Nanobody mutations against a phenylalanine-tRNA ligase domain

The target is the tRNA-binding domain of the phenylalanine-tRNA ligase beta subunit from Buchnera aphidicola subsp. Baizongia pistaciae.

Target sequence: SKNFERVIVGEVVERLYVNTMHNIVFLRVKLSEKKMIFSISSNDIEFSRGTKIAIATQDSKLFNNRLISMLRFKEKISEGMVCSFKDLGILNIKNKIVEICSEVPVGTDIS

Starting nanobody, numbered sequentially along the chain: EVQLVESGGGVVQPGGSLRLSCVASRIDISSDNMAWYRQTPGNQRDWLATILRSGITFYADSVKGRFTVSRDNAKNTVYLQMNSLRPEDTALYYCRDSTRGYWGQGTLVTVSS

Co-folded model of the target and the binder:
């Protein structure tokens, strides 16, 4: 069995805004030459334009068999979520977002 | 019975190198995400490195640039190359199959002058 499915490499294009009540960031993320999505991050950290990150899409399955919910923050519909170490099954480390090596192409399925 | 067996531990001086191996039996790890952890007495196991089924790797800050995780699926084996070893790297080193949740028994690394 797999830890996760349908987790793909995206590139941060811009930071749209921060929801301070829930300490989350809304991002525009490039998934291919012609596809961009609205995505959320569960950790409040600084995102540089061009940073490659792991994106769990609506149909993805994370480490503990959790389905991604687009309903987390209903005033904006998120098409994906930025993955953390915990989402990818990495234990016993401070939970941070996963940064992907710049050499890995945008759109790569890392599952 | 599934087993992960680590080997390659030993005593080495600071600045030295060791290569650890983790051989799996009774499972095929080629489709699994694999990881290395280490443990000192009285503490939980600390994550060091992960290699995904896809070959993509991640490292803890404490070992980045010094340790390299790799895999050889034909030999059902995962490796940890450890360079520039320091006394604080002294620990019991564990292989983990993160996909299935199995742990190896550990191999002891001692870095001492």
């Amino acid at each position: 069995s797999k830890n996760f499915e349908r987790v793909i490499v995206g590139e941060v294009v811009e930071r749209l805004y921060v929801n301070t009540m829930h300490n989350i960031v809304f991002l525009r993320v490039k998934l291919s030459e012609k596809k961009m999505i609205f995505s959320i991050s569960s950790n409040d950290i600084e995102f540089s334009r061009g940073t490659k990150i792991a994106i769990a899409t609506q149909d993805s399955k994370l480490f503990n068999n959790r389905l991604i919910s687009m309903l987390r923050f209903k005033e904006k519909i998120s098409e994906g979520m930025v993955c953390s170490f915990k989402d990818l099954g990495i234990l016993n480390i401070k939970n941070k977002i996963v940064e992907i090596c710049s050499e890995v192409p945008v759109g790569t399925d890392i599952s | 019975e599934v087993q992960l067996v680590e080997s390659g531990g030993g005593v080495v001086q600071p600045g030295g190198s060791l290569r650890l191996s983790c051989v799996a039996s009774r499972i095929d790890i080629s489709s699994d995400n694999m990881a290395w952890y280490r443990q000192t007495p009285g503490n939980q196991r600390d994550w060091l490195a992960t290699i995904l089924r896809s070959g993509i790797t991640f490292y803890a800050d404490s070992v980045k640039g010094r340790f390299t995780v790799s895999r050889d699926n034909a030999k059902n084996t995962v490796y940890l190359q450890m360079n520039s070893l320091r006394p604080e790297d002294t620990a019991l080193y564990y292989c983990r199959d993160s996909t299935r949740g199995y742990w190896g028994q550990g191999t002891l690394v001692t870095v001492s002058s």

All structures and outcomes here are model predictions, and none has been checked by experiment.

1. In the starting nanobody, the first template, S54 in CDR2 hydrogen-bonds to the backbone of target I110, and R96 in CDR3 grazes target L91. What happens with S54D and R96V together? Result: The variant is a far poorer predicted binder and is dropped. The model cannot place it reliably, so contacts offer no explanation. Aspartate might be repelled by nearby target D109, but R96V could equally be responsible.

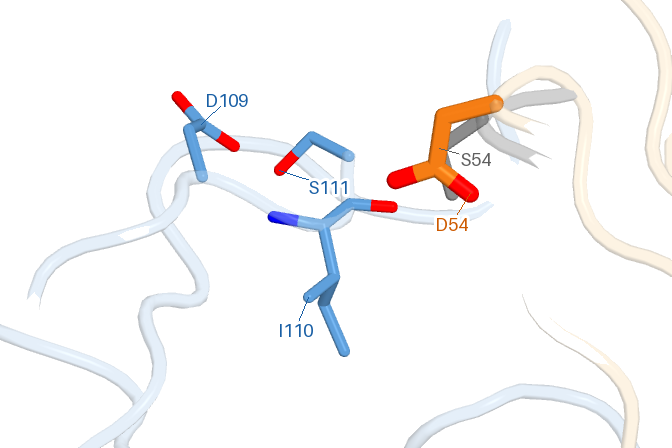
S54D near target D109, I110 and S111, with the variant laid onto the earlier pose (old side chain gray, new one orange, target residues blue). In every panel, a dashed line is a polar contact in that particular model; the description keeps to bonds found in a majority of the models.

2. The binder's F58 in CDR2 lies against target L88, V98 and I100, while T99 in CDR3 rests on target N3. How do F58L and T99N fare? Result: This is a predicted gain, and both mutations enter the template. L58 keeps only the contact with target V98, N99 hydrogen-bonds to the backbone of target S1, and S54 loses its hydrogen bond. A smaller hydrophobic group may fit more comfortably, or the new polar contact may help.

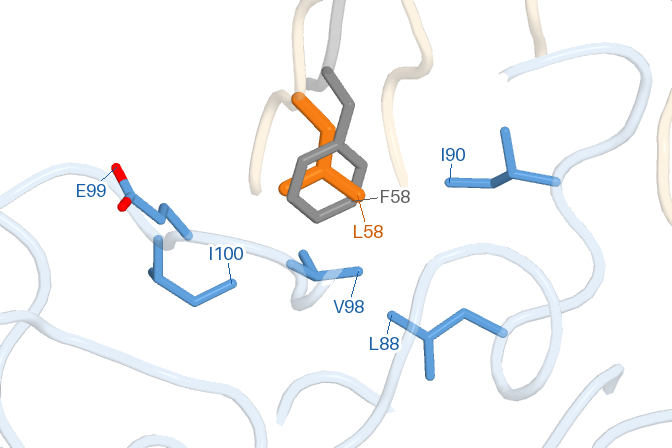
F58L beside target L88, I90, V98, E99 and I100.

3. The template's S54 now simply rests against target I110, and N99 bonds to target S1. What do S54R and N99Q do? Result: Predicted binding is about level, so the template stays. R54 forms a salt bridge with target D109 and a hydrogen bond to the backbone of target S111, while Q99 trades its bond for contact with target K2. The effects may cancel, or exposed polar contacts may be worth little because water competes for them.

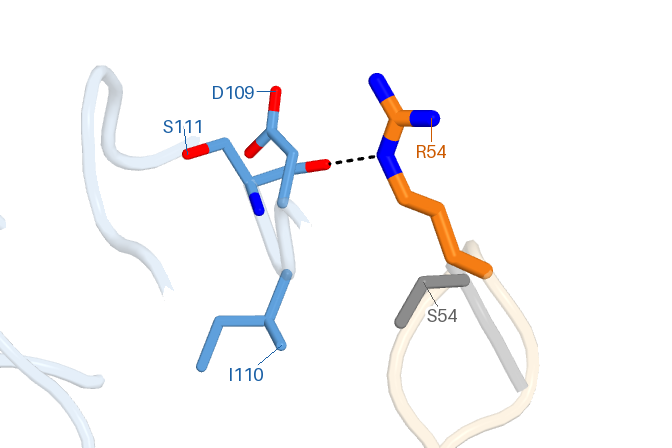
S54R beside target D109, I110 and S111.

4. S98 in the binder's CDR3 only brushes target N3. How does S98W compare? Result: It brings a large predicted loss and is discarded. W98 reaches target I90, but the binder's framework loses the Y37 hydrogen bond to the backbone of target L91 and the Q44 contact with target N92. The bulky ring probably nudges the framework away from that loop.

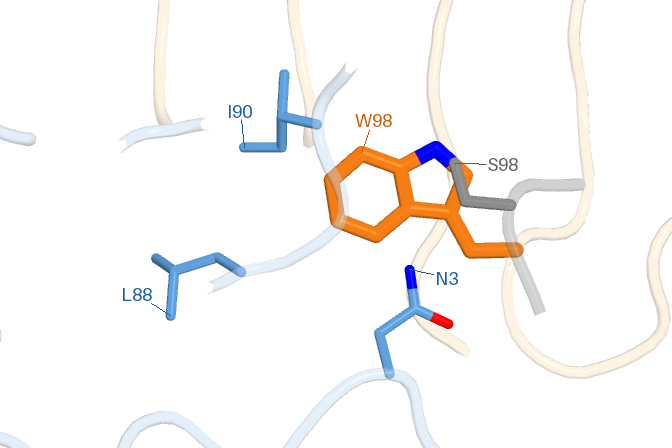
S98W with target N3, L88 and I90.

5. The binder's L52 in CDR2 sits against target F4 and I110, and S98 lies at the edge of target N3. What follows from L52I with S98Y? Result: The variant is far inferior by the score and is not kept. I52 retains target I110 but loses F4, and Y98 meets target I90 as tryptophan did. An aromatic at 98 is again suspect, though isoleucine's different branching may also cost something.

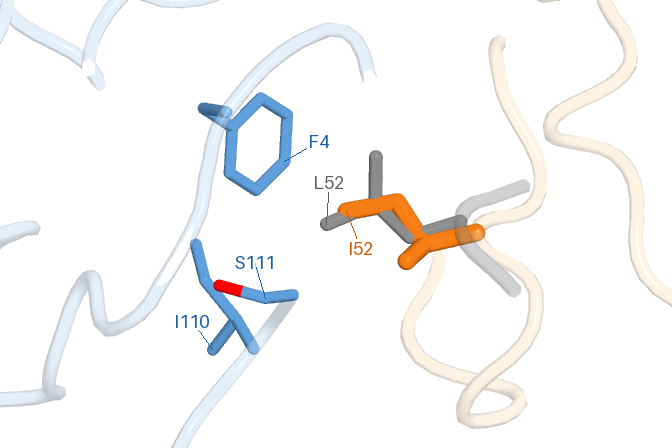
L52I beside target F4, I110 and S111.

6. The binder's S54 touches target I110. What is the effect of removing its hydroxyl with S54A? Result: The score is essentially unchanged, and serine stays. A54 still touches target I110, suggesting that the hydroxyl contributes little in this template.

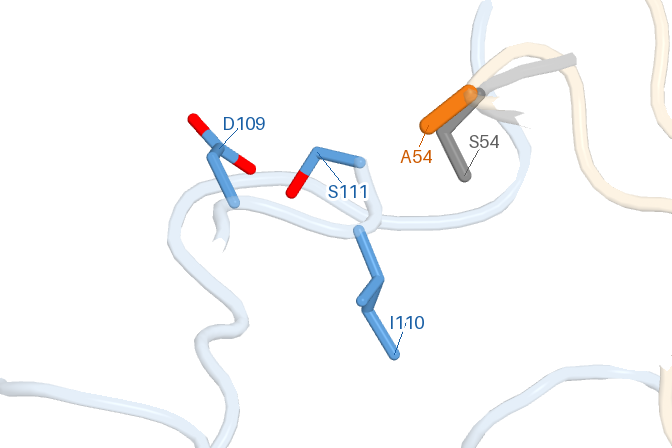
S54A next to target D109, I110 and S111.

7. With the binder's S54 against target I110 and L58 against target V98, how do S54W and L58F perform? Result: They make a much poorer predicted binder, and neither is retained. W54 hydrogen-bonds to the backbone of target S111, and F58 touches target V98 and I100, while the binder's R53 loses contact with target S111. Either ring may crowd the interface despite the added contacts.

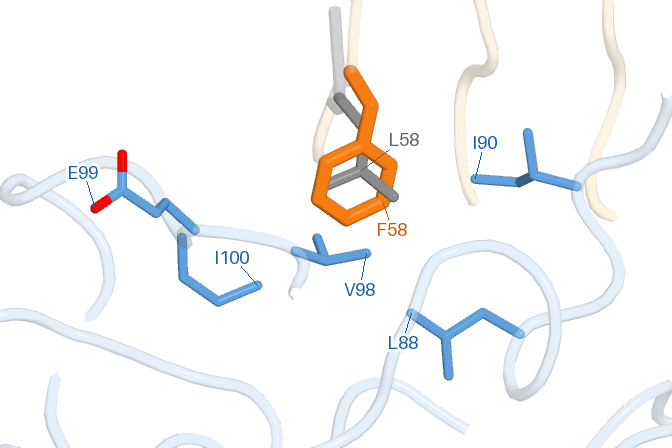
L58F among target L88, I90, V98, E99 and I100.

8. The template's L52 contacts target F4 and I110, and S98 skims target N3. What about L52A with S98E? Result: The predicted loss is large, and the template stands. No dependable pose emerges, so any reason is conjecture: alanine removes much hydrophobic surface, while glutamate may put a charge where it is poorly solvated.

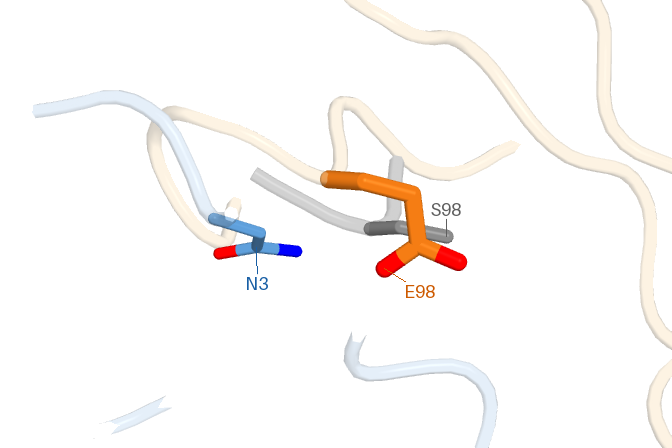
S98E near target N3.

9. R53 in the binder's CDR2 touches target S111 and lies near the like-charged target K2, while N99 bonds to target S1. How do R53K and N99T compare? Result: There is no clear predicted gain or loss, and the template is kept. K53 still touches target S111, T99 hydrogen-bonds to target N3, and S54 regains its bond to target I110. These conservative swaps seem to exchange comparable contacts. Threonine's acceptability at 99 also hints that F58L mattered more in variant 2.

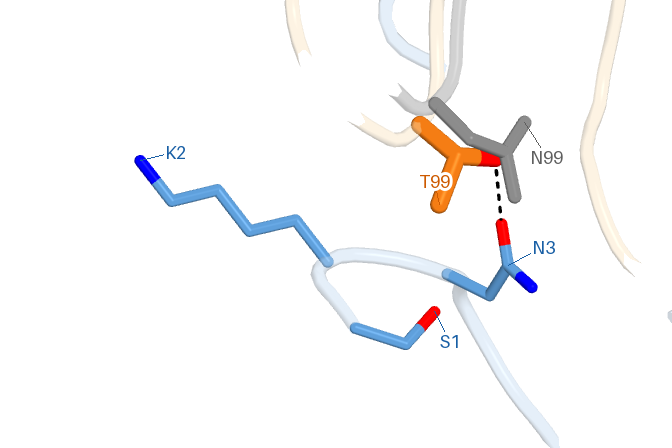
N99T beside target S1, K2 and N3.

10. Neither G55 nor T57 in the binder's CDR2 has a persistent contact with the target. What do G55P and T57V change? Result: The variant is about equal by the score and is not adopted. The new residues also stay clear of the target, which may explain the tolerance. Elsewhere, Y37 loses its bond to target L91 and R53 its contact with target S111, without evident cost.

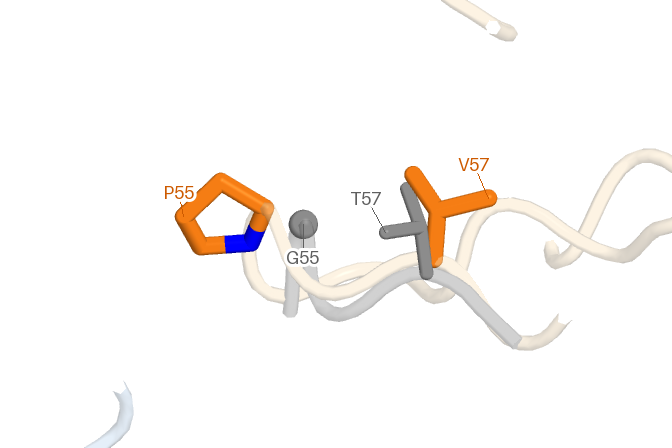
G55P and T57V, with no target residue close enough to be drawn.

11. S54G removes the binder side chain that rests on target I110. How does it fare? Result: Predicted binding holds steady, and the template again keeps serine. G54 makes no lasting contact with the target, so this side chain appears dispensable.

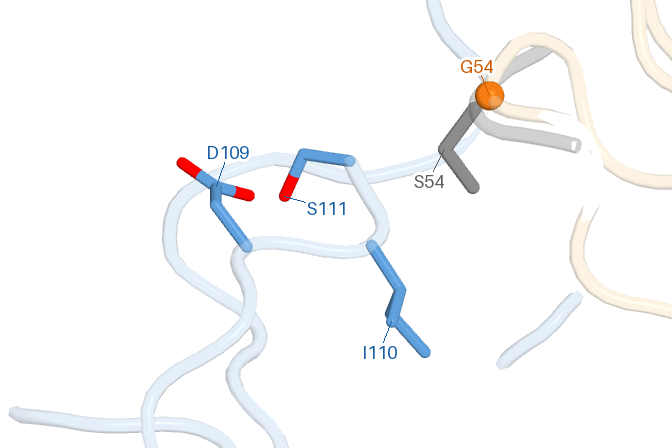
S54G near target D109, I110 and S111.

12. The binder's S98 makes only glancing contact with target N3. What does S98P do? Result: The variant is a better predicted binder and becomes the template. P98 merely brushes target F63 and G89. Elsewhere, the binder's D46 forms a salt bridge with target K94, S54 bonds to target I110 again, and R53 is no longer close to target K2, while the Q44 contact with target N92 and the D61 salt bridge with target K96 disappear. Proline may hold CDR3 in a useful shape without the bulk or charge of the earlier substitutes.

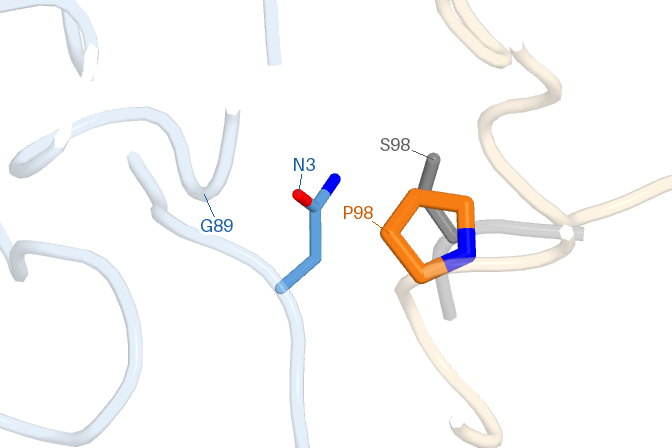
S98P with target N3 and G89.

13. N33 in the binder's CDR1 hydrogen-bonds to target N3, and L52 spans target F4 and I110. What comes of N33S with L52V? Result: The pair is inferior by the score and is set aside. S33 only grazes target F4, and V52 keeps F4 but loses I110, although the binder's W47 gains a backbone hydrogen bond with target N92. Either shortened side chain may lack the necessary reach.

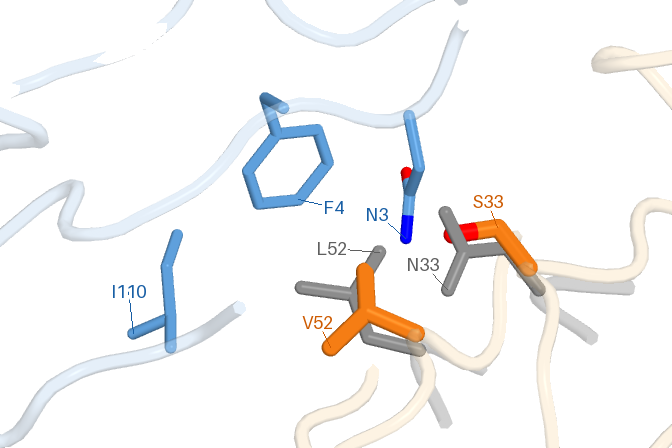
L52V and N33S beside target N3, F4 and I110.

14. The template's N33 bonds to target N3, and Y59 in CDR2 lightly touches target N95. How do N33D and Y59D fare? Result: A large predicted loss leaves the template in place. The nanobody adopts a different pose, with D33 against target C101 and D59 just reaching target T108. The added negative charge or the missing tyrosine ring could disfavor the earlier arrangement.

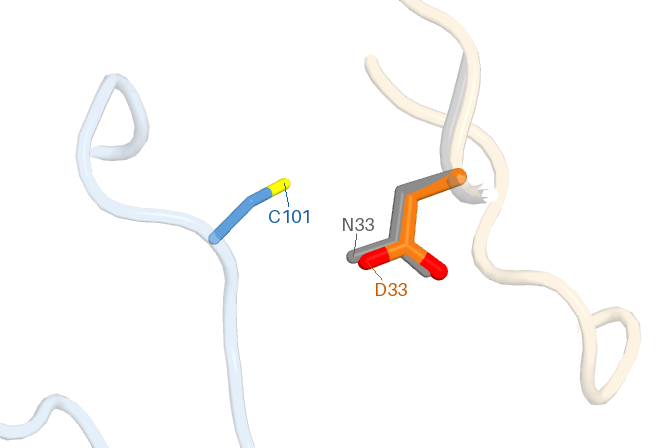
N33D near target C101, with the old binder laid onto the new pose.

15. The binder's R53 now lies against target N3. What is the effect of R53S alone? Result: The variant is far inferior by the score and is rejected. S53 scarcely reaches target K2 and S111. Although the binder's N99 gains hydrogen bonds to target S1 and N3, N33 loses its bond to target N3 and D46 its salt bridge. A long side chain at 53 may help position the target's N-terminal segment when residue 33 is asparagine.

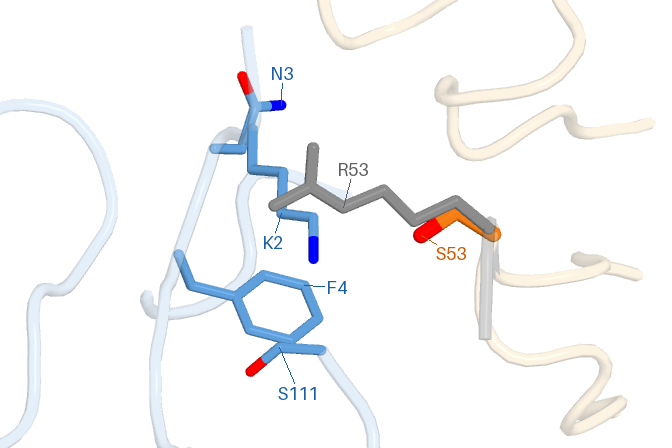
R53S with target K2, N3, F4 and S111.

16. The template's N33 and R53 both contact target N3. What happens when N33D and R53S are combined? Result: The variant is superior by the score, and both mutations are kept. D33 hydrogen-bonds to target S1, and S53 to that residue's backbone. In the binder's framework, W47 gains a backbone bond with target N92, Y37 shifts from target L91 to N92, and the D61 salt bridge with target K96 replaces that of D46. Only N33D separates this from variant 15, so aspartate helps when serine occupies 53. Plausibly, the acid suits the positively charged start of the target chain once no arginine competes for it.

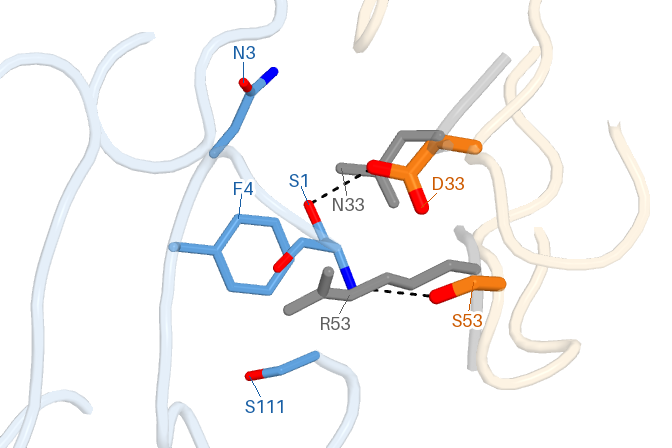
R53S and N33D beside target S1, N3, F4 and S111.

The best design overall is variant 16, carrying N33D, R53S, F58L, S98P and T99N. It is a far better predicted binder than the starting nanobody, and its interface is modelled with confidence.

Final sequence: EVQLVESGGGVVQPGGSLRLSCVASRIDISSDDMAWYRQTPGNQRDWLATILSSGITLYADSVKGRFTVSRDNAKNTVYLQMNSLRPEDTALYYCRDPNRGYWGQGTLVTVSS

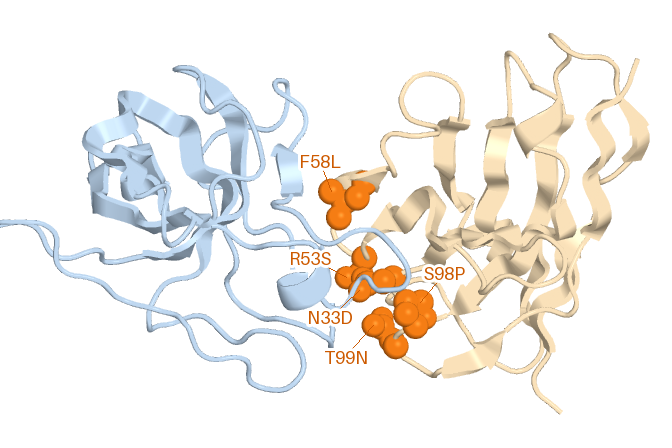
The whole final complex, with the target pale blue, the binder pale orange and the side chains that differ from the start as orange spheres.

The predictions favor hydrophobic binder residues at the core of the interface: W47 against target F85, I90 and I93, L52 across target F4 and I110, I56 against target V104 and I110, and L58 on target V98. Binder Y37, R45 and W47 hold target N92, the latter two through backbone hydrogen bonds, and D61 pairs with target K96. Of these positions, only 52 and 58 were varied, always alongside another mutation, so the preference for leucine at each is tentative.

At the target's N-terminus, the predictions favor an acidic binder residue at 33 together with a small polar one at 53. Binder position 99 accepts several neutral polar side chains, 54 tolerates small residues or arginine, and 98 does best with proline. They argue against aromatic bulk at 98 and against R53S without N33D. Less certainly, they discourage replacing L52, R96 or Y59, putting aspartate or tryptophan at 54, and putting glutamate at 98.